Client: The target is a DUF6415 family natural product biosynthesis protein from Streptomyces: MDRPPAATLDLVQRVSIDAVTISETISQALSMGVTPLDLDALVELDEELREHIALLLPEACETARHLAPADADVHRLRTRLSGIDQEARLPLPRVVFLAHVQVQLLARDCQWLLARHTAEGGR

The starting nanobody, numbered sequentially along its chain, is: QVQLQESGGGLVQAGGSLRLTCALSERSISSYSMGWFRQPPGKEREFVASLSITGIYSHYTDSVKGRFTISRDNAENTLYLQMNSLKTEDTAVYYCAALSPPRRMREEYVDYWGQGTQVTVSS

The predicted pose of the binder on its target:
Amino acid sequence: MDRPPAATLDLVQRVSIDAVTISETISQALSMGVTPLDLDALVELDEELREHIALLLPEACETARHLAPADADVHRLRTRLSGIDQEARLPLPRVVFLAHVQVQLLARDCQWLLARHTAEGGR
Amino acid sequence: QVQLQESGGGLVQAGGSLRLTCALSERSISSYSMGWFRQPPGKEREFVASLSITGIYSHYTDSVKGRFTISRDNAENTLYLQMNSLKTEDTAVYYCAALSPPRRMREEYVDYWGQGTQVTVSS
């Protein structure tokens, strides 16, 4: 019997992930590097990216928890996941240049997490 | 299926306070972005307030900022709207809304609606 896909999970299981919507947020954030920046737009993208990471990160951490801890690749994975969590906890700077840097970092983390989710959802 | 039931509406004098309650069934409130909309007499339904799935970010329509507070209690599976300094313009049917992440709270994206509770503010 095939397991239900993530999209059919209820309260006891994980909420389905709308990869298209998350990918659109990532694209908006990464495309801003050449246009005049608005702090309000960066605050909005920051909030969306952190909420997306909050959706994706628990699944990635759970998957990593079940892997063999002595494996060096598993250690690097867990270190990366811990770093993403730490980064998502840092407050958004209220200086446009620094806020833009932070939004780009969050977008790259979100992109990496989404790619992992997509590879697992292909099953 | 998720069901939403509002309560706490009623008749109140201008300047008074009410607390609206929305109880969720079947699923955890923490799996959804939650919100309140209202429909004033003879007008279209309009956004009032939202709370993100993490509970960290809240948003309000301009006319209620500083007077209304959205919150939730995950243990009671309940969403609240504390309404202070009520004005006659706040008279409306208030609806609880639930939206599966990651989409933003917009009327056209709402997955589940409550049946509404009447709030009447007299001068």
């Amino acid at each position: 019997m095939d397991r239900p896909p993530a999209a059919t999970l209820d309260l006891v299981q994980r909420v389905s992930i709308d990869a298209v919507t998350i990918s659109e947020t990532i694209s908006q954030a990464l495309s801003m590097g050449v246009t005049p920046l608005d702090l309000d737009a960066l605050v909005e993208l920051d909030e969306e990216l952190r909420e997306h990471i909050a959706l994706l990160l628990p699944e990635a951490c759970e998957t990593a928890r079940h892997l063999a801890p002595a494996d060096a690749d598993v250690h690097r994975l867990r270190t990366r996941l811990s770093g993403i969590d730490q980064e998502a906890r840092l407050p958004l700077p209220r200086v446009v240049f620094l806020a833009h840097v932070q939004v780009q970092l969050l977008a790259r983390d979100c992109q990496w997490l989404l790619a992992r989710h997509t590879a697992e959802g292909g099953r | 299926q998720v069901q939403l039931q509002e309560s706490g509406g009623g008749l109140v004098q201008a300047g008074g306070s009410l607390r609206l309650t929305c109880a969720l069934s079947e699923r955890s409130i923490s799996s959804y972005s939650m919100g309140w909309f209202r429909q004033p007499p003879g007008k279209e339904r309009e956004f009032v307030a939202s709370l993100s799935i993490t509970g960290i970010y809240s948003h309000y329509t301009d006319s209620v900022k500083g007077r209304f507070t959205i919150s939730r209690d995950n243990a009671e599976n309940t969403l609240y709207l504390q309404m202070n300094s009520l004005k006659t313009e706040d008279t409306a049917v208030y609806y609880c809304a639930a939206l599966s992440p990651p989409r933003r709270m917009r009327e056209e994206y709402v997955d589940y609606w409550g049946q509404g509770t009447q709030v009447t503010v007299s001068s």

Consultant: All structures and effects on binding here are computed predictions, with nothing measured.

Client: What happens with Ser31Asp + Thr54Leu + Tyr57Phe + Arg104Asn?

Consultant: This design is expected to be a much weaker binder, with no reliable pose. In the template, our starting sequence, Thr54 in CDR2 hydrogen-bonds to the target's Glu51, and Arg104 in CDR3 forms salt bridges with its Glu44 and Glu48. Leucine lacks the hydroxyl and asparagine the charge, though no single change can be blamed.

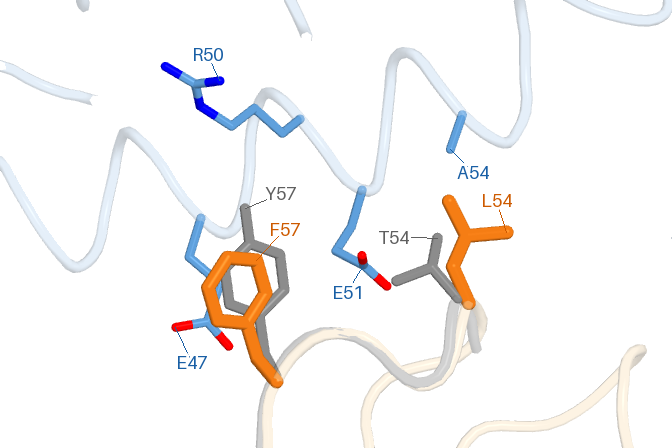
Tyr57Phe and Thr54Leu overlaid on the template pose near target Glu47, Arg50, Glu51 and Ala54, with old side chains gray, new ones orange and target residues blue. Each close-up shows one of several predicted models, with close polar atoms joined by dashes; only those that persist from model to model count as bonds in the text.

Client: And Ser28Thr, in CDR1?

Consultant: Predicted binding is about the same, so the template stays. Serine rests against the target's Leu11, while threonine finds no lasting partner. The pose shifts, taking the binder's Pro101 from target Val15 and Leu55 to Thr21.

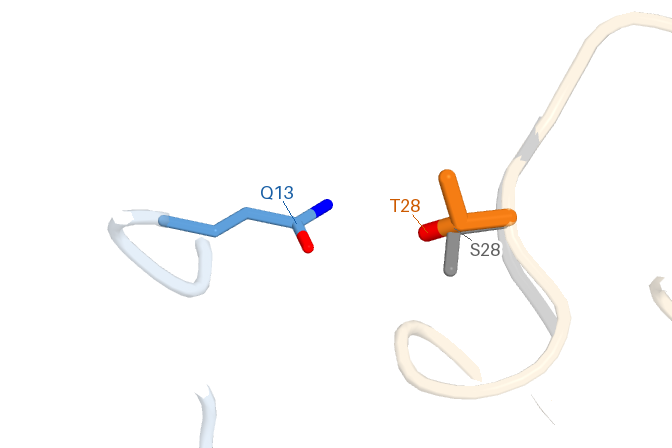
Ser28Thr near target Gln13, with the old binder overlaid on the new pose.

Client: What about Glu26Tyr?

Consultant: Expect neither a stronger nor a weaker binder, and the same template. This CDR1 position goes from grazing the target's Leu11 to grazing Leu9 and Asp10. The binder shifts and its Arg103 loses a salt bridge to target Asp18, suggesting that this pairing is dispensable.

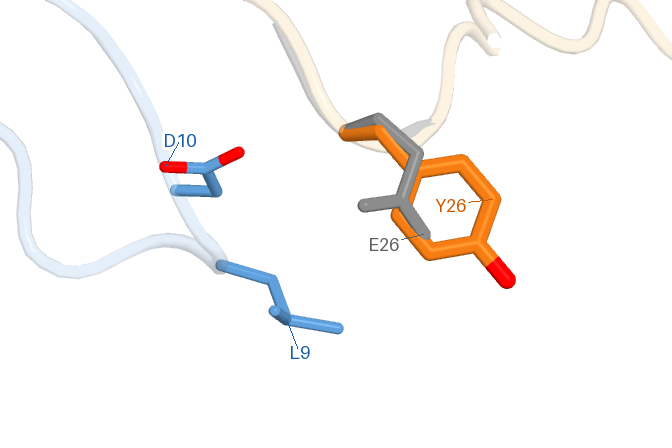
Glu26Tyr near target Leu9 and Asp10, with the old binder overlaid on the new pose.

Client: How does Glu26Leu + Ser28Gln + Pro102Val + Arg103Trp fare?

Consultant: A far weaker binder is expected, and no convincing complex forms. The template's Pro102 nestles against the target's Asp18, Thr21, Ile22 and His52. Valine may loosen that part of CDR3, while tryptophan puts uncharged bulk beside an acidic surface.

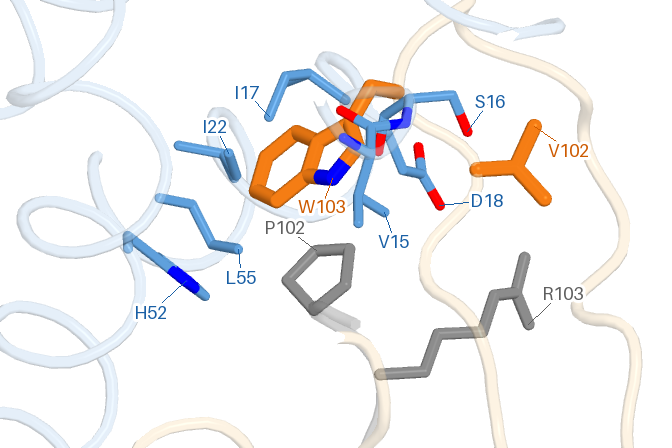
Pro102Val and Arg103Trp overlaid on the template pose near target Asp18, Ile22, His52 and Leu55.

Client: Take Ile53Ala + Ile56Leu + Ser58Thr + Tyr109Asp.

Consultant: Binding is expected to be essentially unchanged, and the template stands. Binder position 53 hydrogen-bonds to the target's Glu51 through its backbone, which alanine preserves. Leu56 only brushes the target, and positions 58 and 109 have no steady partner before or after.

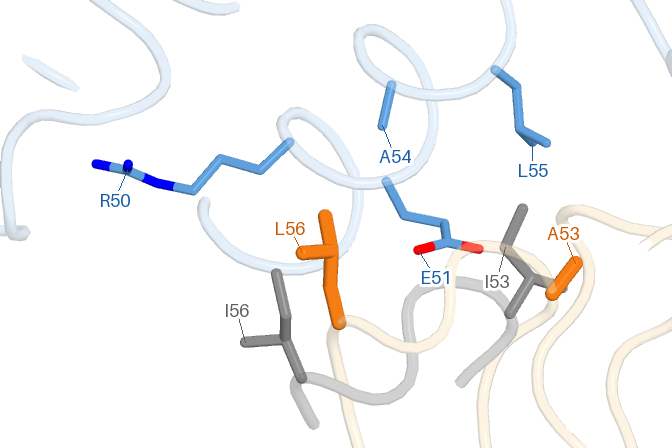
Ile53Ala and Ile56Leu near target Arg50, Glu51, Ala54 and Leu55.

Client: What of Glu26Gln + Ser52Asn + Ile53Asn + Arg104Ile?

Consultant: It is expected to be a much weaker binder, without a dependable pose. The template's Ser52 hydrogen-bonds to target Glu51, and the larger asparagine may not fit there. Isoleucine also cannot replace Arg104's salt bridges, so either change could contribute.

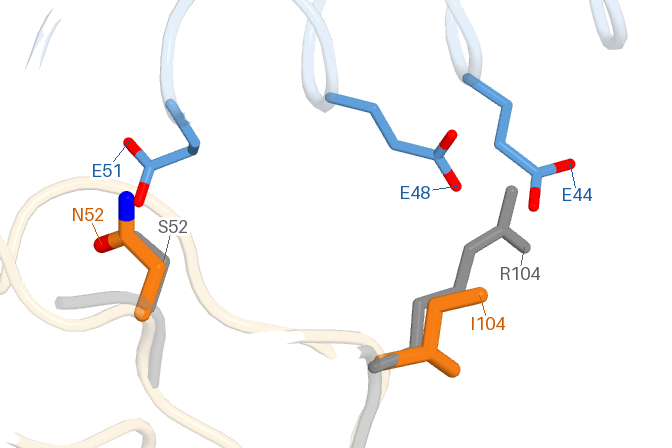
Arg104Ile and Ser52Asn overlaid on the template pose near target Glu44, Glu48 and Glu51.

Client: And Arg27Lys + Tyr57Pro + Pro102Gly + Arg104Gly?

Consultant: Again we expect a far weaker binder, which cannot be placed with confidence. Arg27 has no regular partner, but Tyr57's ring lies against the target's Glu47 and Glu51, and proline could distort CDR2. The glycines strip contacting side chains from CDR3 and probably make it floppier.

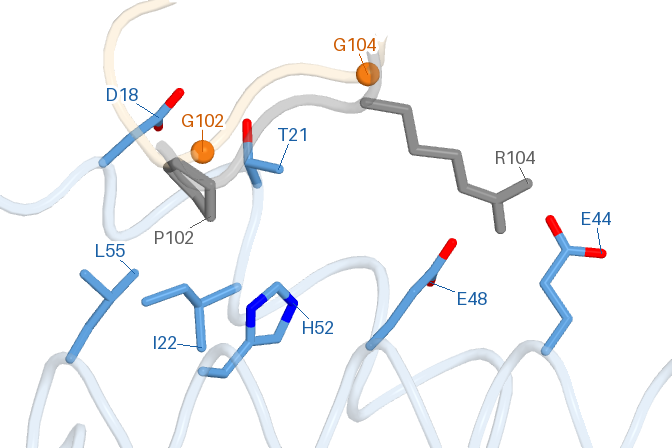
Pro102Gly and Arg104Gly overlaid on the template pose near target Asp18, Thr21, Glu44, Glu48 and His52.

Client: Where does Ser52Asn + Ile53Tyr + Tyr57Leu + Arg103Glu land?

Consultant: Among the much weaker predicted binders, with no settled pose. The CDR2 changes reshape the residues surrounding the target's Glu51, and Glu103 brings a negative charge toward its Asp18. Crowding and repulsion are both plausible.

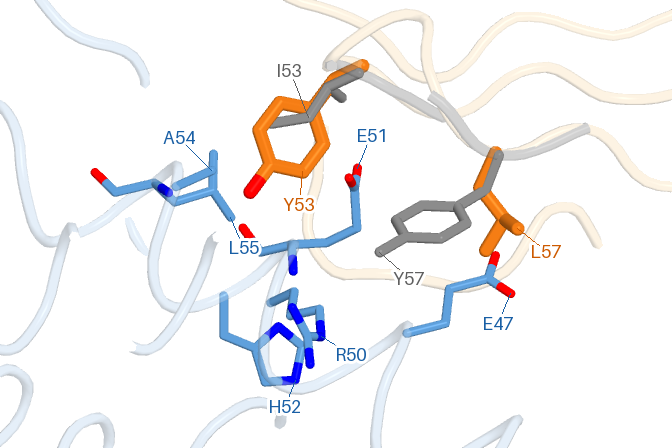
Tyr57Leu and Ile53Tyr overlaid on the template pose near target Glu47, Arg50, Glu51 and Leu55.

Client: What does Arg27Val + Tyr57Pro + Pro102Ala + Arg103Ile do?

Consultant: It gives what should be a far weaker binder, by prediction, and no trustworthy complex. The design gives up Tyr57's aromatic ring, Pro102's rigidity and Arg103's charge together, so their effects cannot be separated.

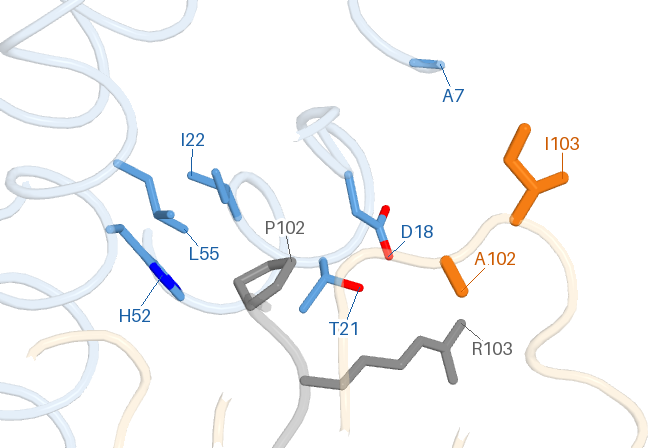
Pro102Ala and Arg103Ile overlaid on the template pose near target Asp18, Thr21, Ile22 and His52.

Client: How about Tyr57His alone?

Consultant: Expected binding holds level, and the template is kept. Histidine still lies against the target's Glu47 and Glu51 and adds a hydrogen bond to Glu51, while the binder's Pro101 and Pro102 lose some packing. Either polar ring seems acceptable here.

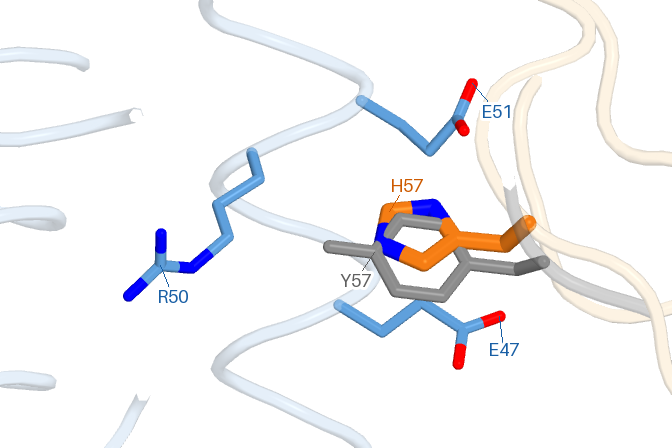
Tyr57His near target Glu47, Arg50 and Glu51.

Client: Consider Ser31Gly + Ile53Thr + Arg103Gly + Arg104Ser.

Consultant: That is expected to be a much weaker binder, lacking any clear pose. With these arginines gone, CDR3 has no positive charge left at those positions to meet the target's Asp18, Glu44 and Glu48. That is a likely cause, though the other changes may contribute.

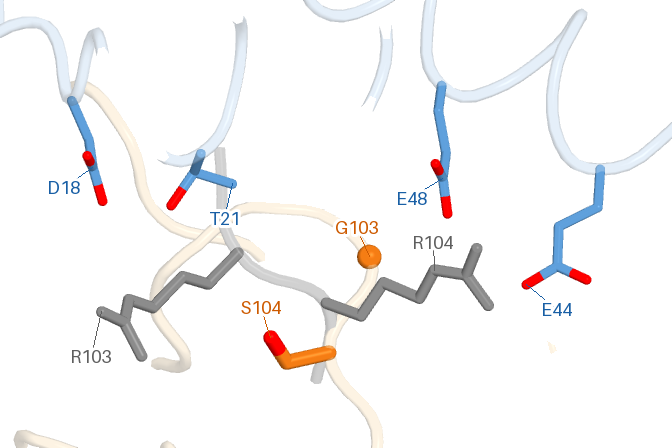
Arg104Ser and Arg103Gly overlaid on the template pose near target Asp18, Thr21, Glu44 and Glu48.

Client: And Ser30Tyr + Ser31Asn + Ser100Arg + Pro101Asn?

Consultant: This is expected to be a stronger binder and becomes the template. In CDR1, where the serines had little or no contact, Tyr30 leans on the target's Arg14 and Asn31 hydrogen-bonds to the backbone of its Arg14 and Ser16. Position 101 trades target Val15 and Leu55 for Asp18 and Thr21, while Arg100 makes no steady contact.

The pose shifts, bringing the binder's Thr54 onto target Ala54 and Leu55 but breaking the Arg103 bridge to Asp18 and the Arg104 bridge to Glu44. The new CDR1 grip may outweigh those losses, although no change is isolated.

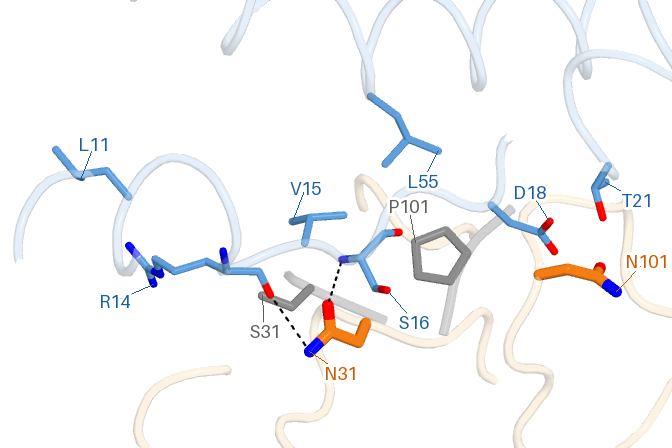
Pro101Asn and Ser31Asn near target Arg14, Val15, Ser16, Asp18 and Thr21.

Client: On that template, what does Asn31Gln do?

Consultant: A stronger binder is expected, so glutamine is carried forward. It keeps the hydrogen bonds to the backbone of target Arg14 and Ser16 and also packs against Val15. Its extra methylene probably adds nonpolar contact while leaving the amide within reach.

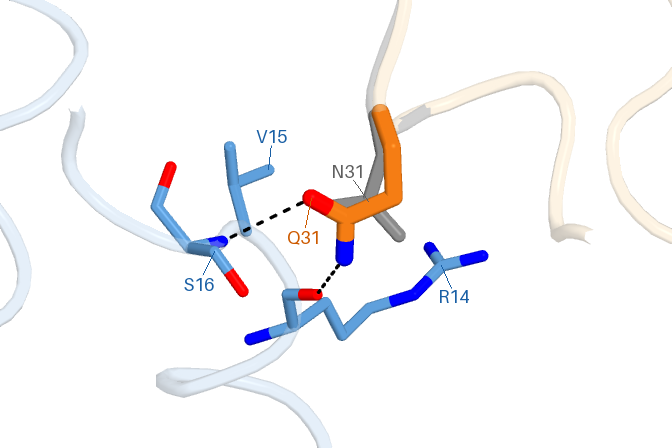
Asn31Gln near target Arg14, Val15 and Ser16.

Client: And Ser52Gly?

Consultant: The design is expected to be a far weaker binder, so serine stays. Its hydrogen bond to the target's Glu51 disappears, and glycine hardly reaches that residue. New packing by the binder's Tyr30 and Ile53 does not compensate. Since this change comes alone, it points to the serine hydroxyl, though added loop flexibility may matter too.

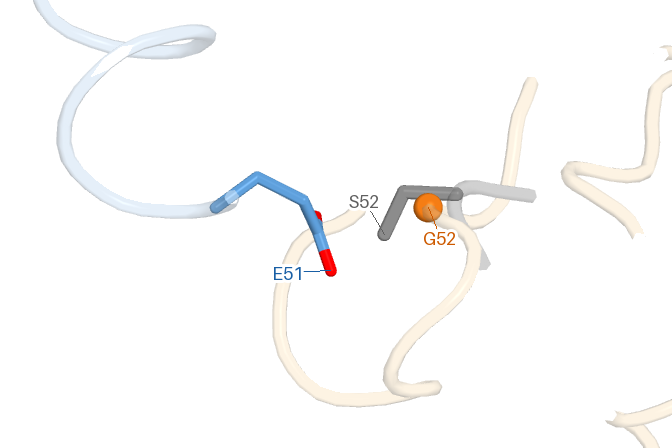
Ser52Gly near target Glu51.

Client: What about Leu99Ser?

Consultant: We expect a stronger binder, and it becomes the template. Neither side chain at this CDR3 position holds a target contact, so the gain is presumably indirect, perhaps through loop shape. The binder's Arg103 gains a hydrogen bond to target Thr25, Tyr30 meets Gln13 and Ser52 packs against Glu51, while Asn101 and Pro102 give up some packing.

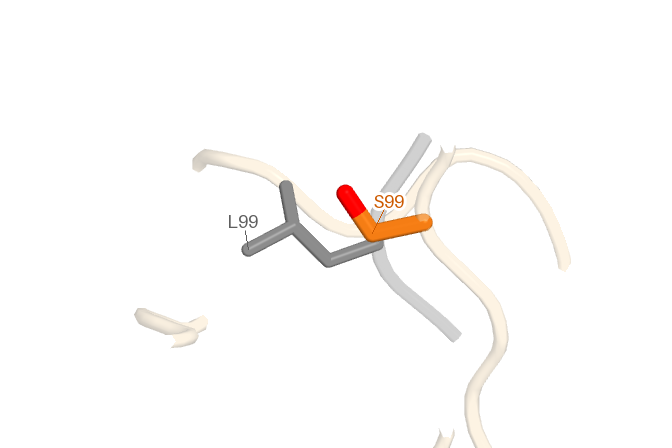
Leu99Ser, with no target residue close enough to be drawn.

Client: Which design is best overall?

Consultant: That last one, which is expected to be a much stronger binder than the start and has a confidently predicted interface. It carries Ser30Tyr + Ser31Gln + Leu99Ser + Ser100Arg + Pro101Asn: QVQLQESGGGLVQAGGSLRLTCALSERSIYQYSMGWFRQPPGKEREFVASLSITGIYSHYTDSVKGRFTISRDNAENTLYLQMNSLKTEDTAVYYCAASRNPRRMREEYVDYWGQGTQVTVSS

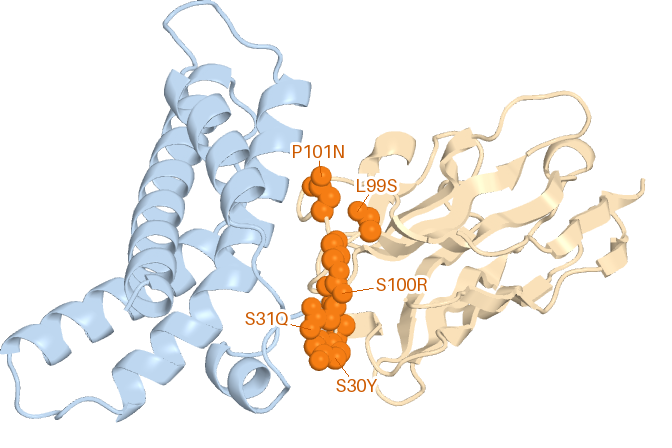
The final complex, with the target pale blue, the binder pale orange and side chains that differ from the start as orange spheres.

Client: So what does this target want from a binder?

Consultant: The predictions favor small hydroxyl side chains around the target's Glu51, supplied by Ser52 and Thr54 with help from the backbone at 53 and 54. A polar ring suits binder position 57, beside His59, which hydrogen-bonds to target Glu47.

In CDR3 they favor Pro102 against the target's Asp18, Thr21 and His52, followed by positive charge. In the final design Arg103 pairs with target Glu48 and hydrogen-bonds to Thr25 and Gln28, while Arg104 pairs with Glu47. Serine is preferred to leucine at 99.

In CDR1, Tyr30 rests on the target's Gln13. Glutamine is favored over asparagine at 31, although its contacts are not prominent in the final complex.

The predictions argue most directly against glycine at 52. They also discourage replacing Pro102, Arg103 or Arg104: every such design loses its pose, though always with other changes present.